Scientist: The target is a DUF211 domain-containing protein from Candidatus Lokiarchaeota: MIRRLVLDILKPFDPEINIVATELINRCKNSNDVSVNITVYEVDKLTTTCKVIIEGTHLDYDEIQEILISMNCVIHSLDQVVAGSKLVEDIDTPLD

The starting nanobody, numbered sequentially rather than by an antibody scheme, is: QVQLVESGGGLVQPGGSLRLSCVASGFTFSLYGNNWFRQAPGKEREFVAGVTGSESGAYYADSVKGRFTVSRDDAKNTVYLQMNSLKPEDTGVYYCKRFDIELLEELWGQGTQVTVSS

Predicted starting complex, target first:
Amino acid sequence: MIRRLVLDILKPFDPEINIVATELINRCKNSNDVSVNITVYEVDKLTTTCKVIIEGTHLDYDEIQEILISMNCVIHSLDQVVAGSKLVEDIDTPLD
Amino acid sequence: QVQLVESGGGLVQPGGSLRLSCVASGFTFSLYGNNWFRQAPGKEREFVAGVTGSESGAYYADSVKGRFTVSRDDAKNTVYLQMNSLKPEDTGVYYCKRFDIELLEELWGQGTQVTVSS
């Protein structure tokens, strides 16, 4: 089972990231345990580049990709995946 | 070449209803979403509503939630905006927009005028 995805995406200016985040939460099959964080880190002429962090217990990458494509977004890269039936916790560990 | 053509605008009294259509020509767009924007005189275009691609899904500006509904008919390459309980502040030119992520281009229709006046 996939618990976290970190995506680098290309997004048009509309819809805004608050709508993108809300659509991801509401359209995933297990929507009540899905959380999303979207950060814009590059603004170009017609698009923004965003980092999307998605957490849950049974994430479906293909479903998430379809939701993003439906809003005219493209996944540039899949930067992190966390998978497993149990989280590996690193409680109180500072950044190395 | 892809074109978007809006229709269904008109003059309506407050509390009335209109249904706008946006017909796409040239390509099937069942995998991509479409957005509706509007522009009142002297104001910038503002987002109204959008419909997601191949699965049903809709998202709305707060000012129209509960009154407007988007839908699509992929067989006709058409997106609809059903506008109910119309108010004078809904007056403006309504535009259909698609963004082509592969070409990095915006595609806009010509717009259809909606006037809500008593």

Where do they meet?

Colleague: The site spans the target's helical I19, E23, R27 and I69 to M71, strand residues L10, K11 and V74, and loop residues including P12, D14, P15, L46, T47 and N72. All structures and binding effects here are computed, not measured.

Scientist: What does G57->T do in the binder's CDR2, where the glycine has no steady contact?

Colleague: Predicted affinity is far lower, and the model finds no reliable pose. The contacts offer no explanation.

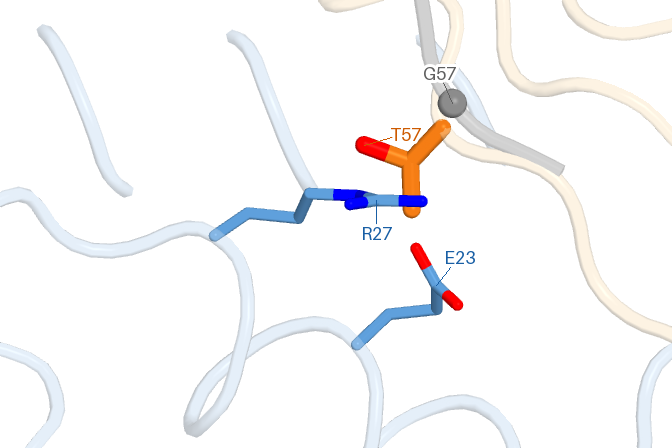
G57->T overlaid on the earlier pose near target E23 and R27, with the old side chain gray, the new one orange and target residues blue. Here and below, any dashes link polar atoms that lie close in one sampled model; only those that persist from model to model count as bonds in the text.

Scientist: In CDR3, I101 rests against target L10 and V74. What about I101->K?

Colleague: It underperforms badly in silico, with no trustworthy pose. A charged side chain probably suits that hydrophobic patch poorly.

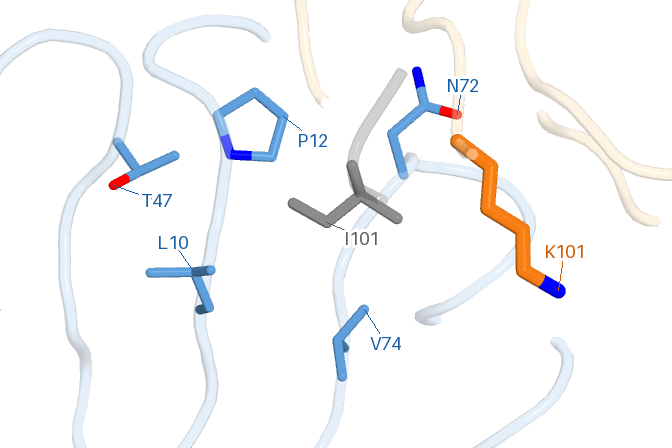
I101->K overlaid on the earlier pose, with target L10 and V74.

Scientist: And G53->P/S56->G in CDR2? The old residues graze target S70 and R27, respectively.

Colleague: Predicted affinity decreases sharply, and placement becomes uncertain. Proline may restrict the loop's shape, but either mutation could be responsible.

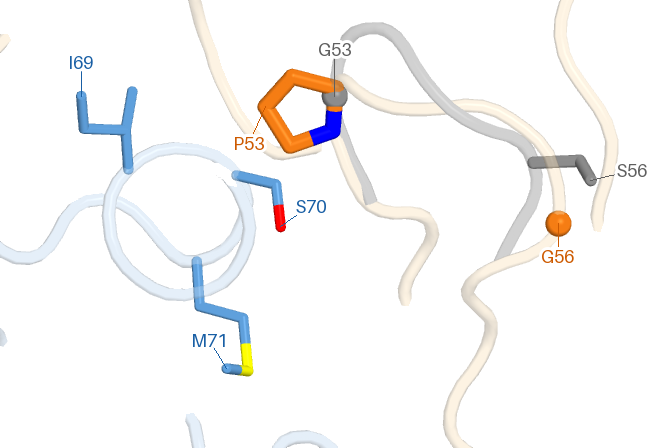
G53->P/S56->G overlaid on the earlier pose, with target I69, S70 and M71.

Scientist: L31 in CDR1 just brushes target I69 and S70. How does L31->D fare?

Colleague: It is far inferior by the score and has no dependable pose. A short, negative side chain may be unwelcome beside I69.

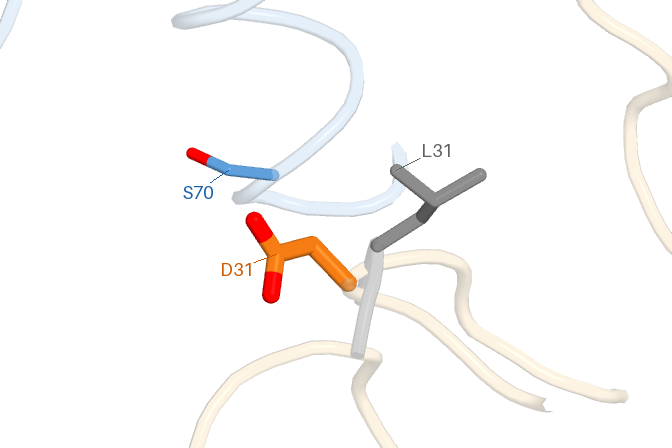
L31->D with target S70.

Scientist: What about L31->K/S54->G, changing that same leucine and a CDR2 serine with no lasting contact?

Colleague: Predicted affinity is higher, making this the running best. K31 lies against target I69, plausibly through its long hydrocarbon stem. G54 makes no steady contact but may loosen the loop, so the credit stays shared.

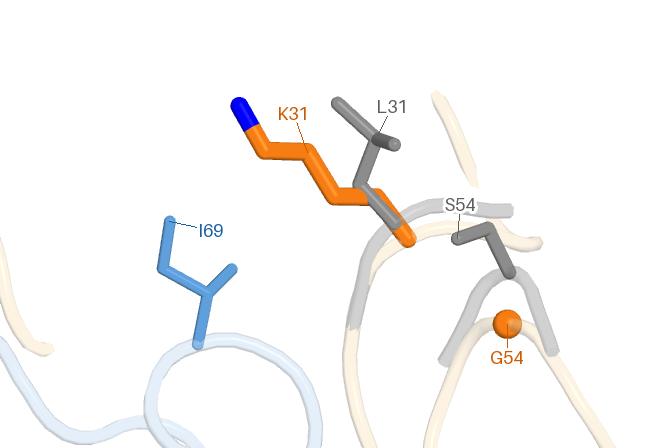
L31->K/S54->G with target I69.

Scientist: The backbone of CDR1's G33 hydrogen-bonds to target S70 and N72. What happens with G33->A?

Colleague: Predicted affinity is about the same, so glycine stays. Alanine keeps the N72 bond, loses the S70 bond and touches target M71, perhaps an even trade.

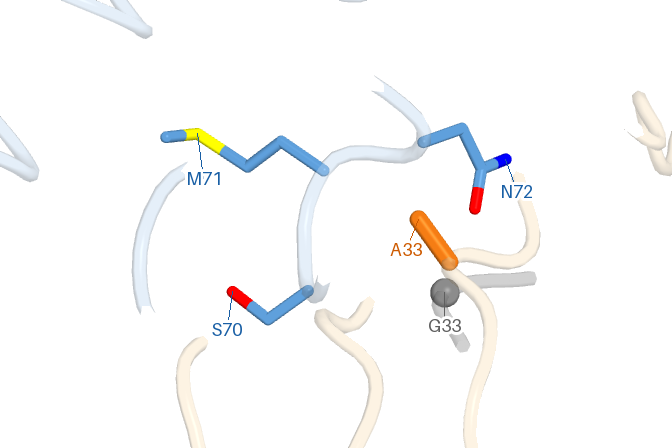
G33->A with target S70, M71 and N72.

Scientist: Take Y32->Q/F99->Q. The binder's Y32 contacts target I69 and N72, while F99 covers P12, L46 and T47 and its backbone bonds to N72.

Colleague: That variant underperforms in silico and lacks a convincing pose. Flexible, polar glutamines probably replace the aromatic surfaces poorly, though neither mutation is isolated.

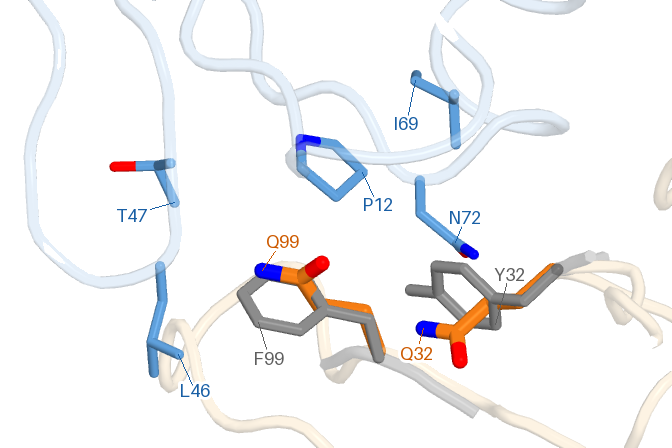
Y32->Q/F99->Q with target P12, L46, T47, I69 and N72.

Scientist: And G53->T/Y59->W? In CDR2, G53 now shares a backbone hydrogen bond with target S70, and Y59 lies on P15 and I19.

Colleague: It is level by the score and isn't kept. T53 retains the bond and adds packing on S70, W59 also reaches target M71, and binder S56 bonds to R27. However, G33's bonds and K31's contact with I69 disappear, so gains and losses may cancel.

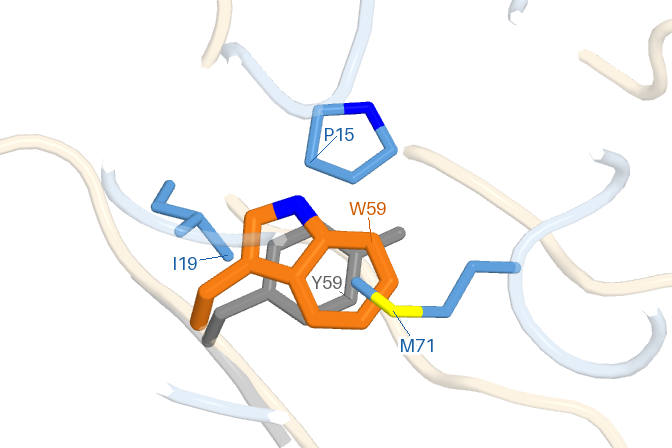
Y59->W with target P15, I19 and M71.

Scientist: What does G57->T do in the running best, where the glycine skims target E23?

Colleague: Predicted affinity increases greatly, and this becomes the running best. T57 both hydrogen-bonds to E23 and presses against it. Binder E55 gains a salt bridge with target R27, and T52 reaches M71, although framework F37 leaves D14. The same mutation fares badly in the starting design, so its value appears to depend on L31->K/S54->G, perhaps because G54 lets the loop settle differently.

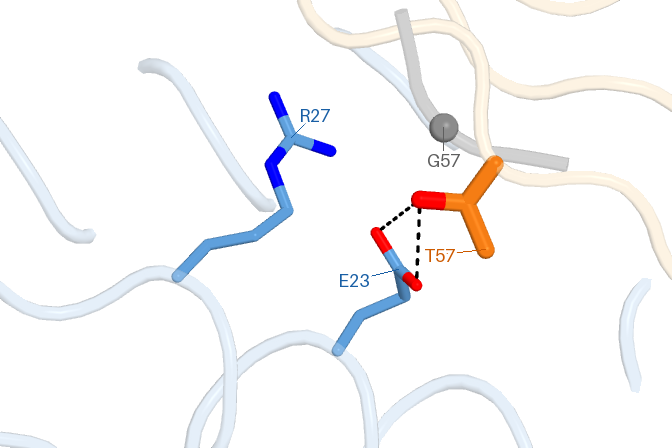
G57->T with target E23 and R27.

Scientist: CDR2's T52 sits against target E23, S70 and M71. How about T52->V?

Colleague: Predicted affinity is lower. Valine touches the same residues, so the contacts don't explain it. With the shapes so similar, threonine's hydroxyl may suit these partly polar surroundings better.

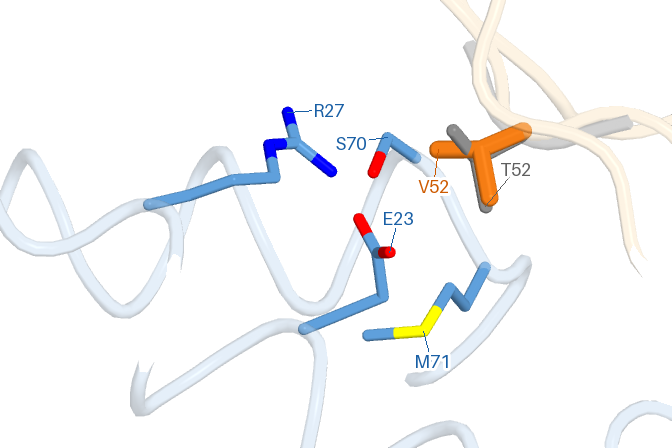
T52->V with target E23, S70 and M71.

Scientist: And G33->A/I101->V? G33 has its backbone bonds to target S70 and N72, and I101 touches L10, N72 and V74.

Colleague: The variant ties in silico, leaving the running best in place. A33 keeps both bonds and adds M71, while V101 exchanges L10 for C73. Binder T52 loses its S70 contact and F99 its N72 bond. Position 101 seems to accept a smaller hydrophobic residue, at least in this pairing.

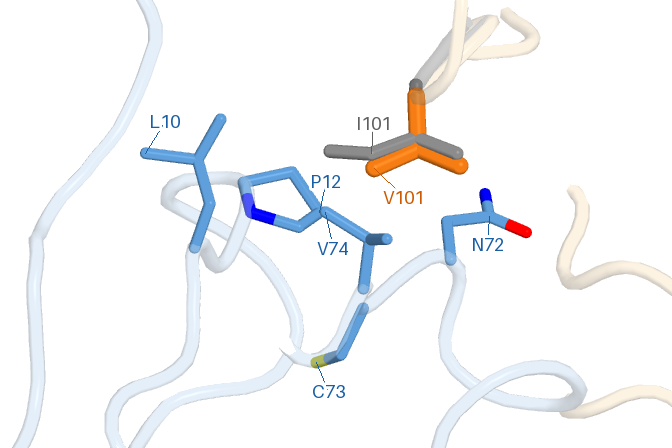
I101->V with target L10, N72, C73 and V74.

Scientist: What about G53->L, at the glycine bonded to target S70's backbone?

Colleague: Predicted affinity is much lower. Leucine keeps that bond and leans on S70, but G33 loses its bonds and Y32 leaves target I69. Its bulk may displace CDR1. Still, the T53 variant loses those same bonds with no net cost, so they cannot be the whole explanation.

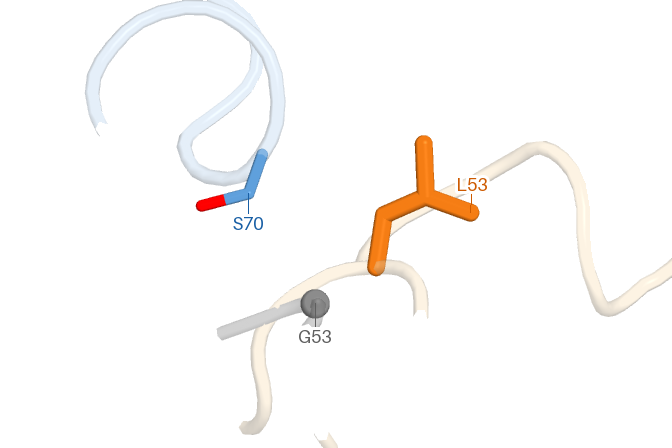
G53->L with target S70.

Scientist: How does G33->T fare, given that glycine's bonds to target S70 and N72?

Colleague: By the score it is far inferior. Both bonds vanish, and threonine only grazes P15, S70 and M71. Binder K97 gains a salt bridge with target D14, but Y32, F47 and T52 each lose packing. There is probably room for alanine's methyl here, but not for a branched side chain.

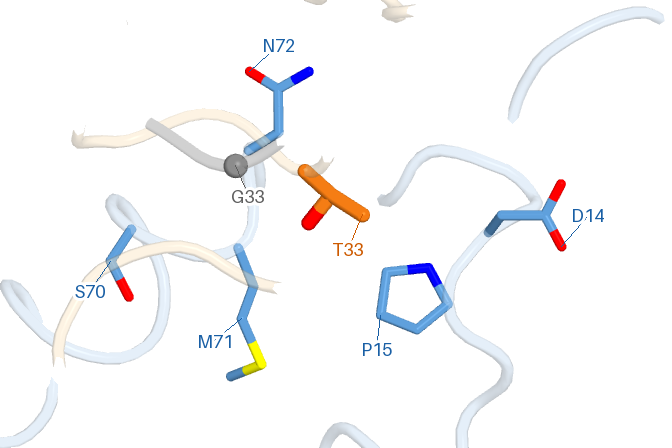
G33->T with target P15, S70, M71 and N72.

Scientist: Consider E55->Y/L103->R. CDR2's E55 packs and forms a salt bridge with target R27, and CDR3's L103 has no steady partner.

Colleague: It outperforms in silico and becomes the running best. Y55 lies against target R27 and K29, and T57 gains a hydrogen bond to R27. An aromatic ring suits those long basic side chains, which may offset the lost salt bridge. R103 makes no stable contact, yet its contribution can't be excluded.

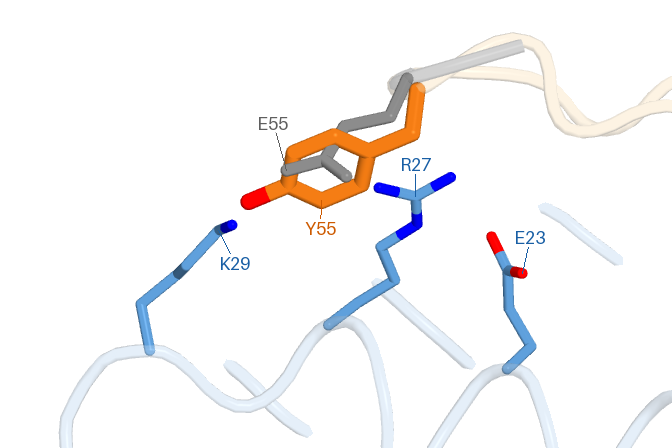
E55->Y with target E23, R27 and K29.

Scientist: And K31->R/G33->R in CDR1? K31 touches target I69, and G33 still bonds to S70 and N72.

Colleague: Predicted affinity decreases steeply, with no credible pose. Crowding at position 33 is the likelier cause, given the threonine result, although R31 isn't assessed alone.

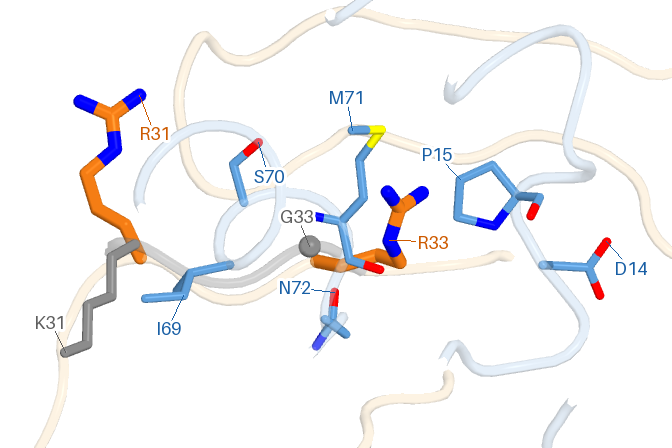
K31->R/G33->R overlaid on the earlier pose, with target I69, S70, M71 and N72.

Scientist: What does G33->A alone do to the running best, with those same glycine bonds in place?

Colleague: Predicted affinity is essentially unchanged, and glycine remains. Alanine preserves both bonds and meets target M71, so the methyl appears to fit without adding much.

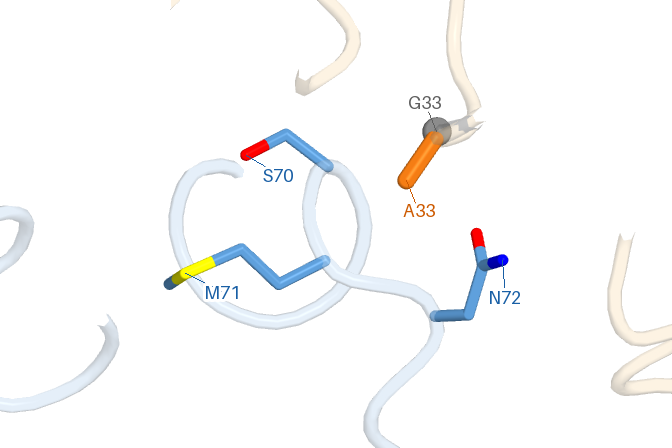
G33->A with target S70, M71 and N72.

Scientist: And N34->M, at a CDR1 residue with no steady target contact?

Colleague: It is superior by the score and is kept. M34 makes no steady contact either, and F99 loses its backbone bond to target N72, so the interface doesn't explain the gain. Methionine may pack within the nanobody and support CDR1.

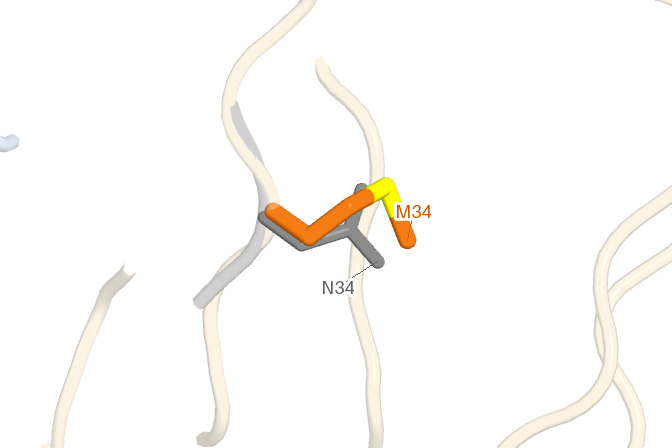
N34->M, with no target residue close enough to be drawn.

Scientist: Which design is best overall?

Colleague: That last variant, carrying L31->K/N34->M/S54->G/E55->Y/G57->T/L103->R. Its predicted affinity is far higher than the starting design's, and its interface is modelled with confidence. Its sequence is: QVQLVESGGGLVQPGGSLRLSCVASGFTFSKYGMNWFRQAPGKEREFVAGVTGGYSTAYYADSVKGRFTVSRDDAKNTVYLQMNSLKPEDTGVYYCKRFDIERLEELWGQGTQVTVSS

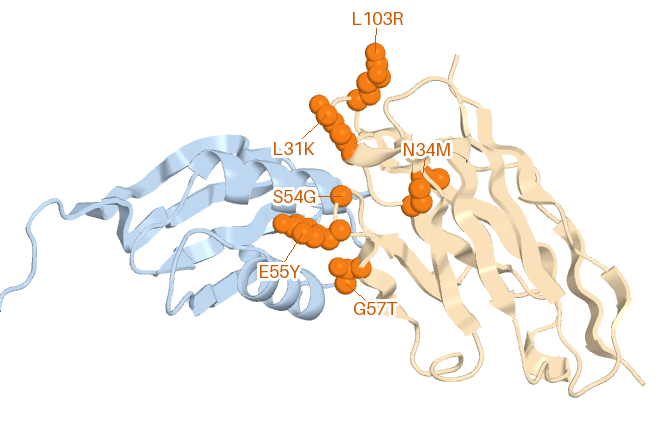
The final complex, with the target pale blue, the binder pale orange and side chains that differ from the start as orange spheres.

Scientist: So what does this target want from a binder?

Colleague: The predictions favor a close backbone approach to target S70 and N72, with glycine or alanine at binder position 33 and glycine at 53, where threonine is tolerated alongside W59.

Around that, they favor aromatic and hydrophobic cover: binder Y32 on target I69, Y59 on P15 and I19, F99 on P12, L46 and T47, and I101 along L10 and V74. Threonine is preferred to valine at binder position 52. In the K31/G54 background, T57 bonds to target E23 and R27, with Y55 lying against R27 and K29. M34 is favored too, probably for internal support.

The predictions argue against anything larger than alanine at binder position 33, leucine at 53, aspartate at 31, lysine at 101, and replacing both Y32 and F99 with glutamine.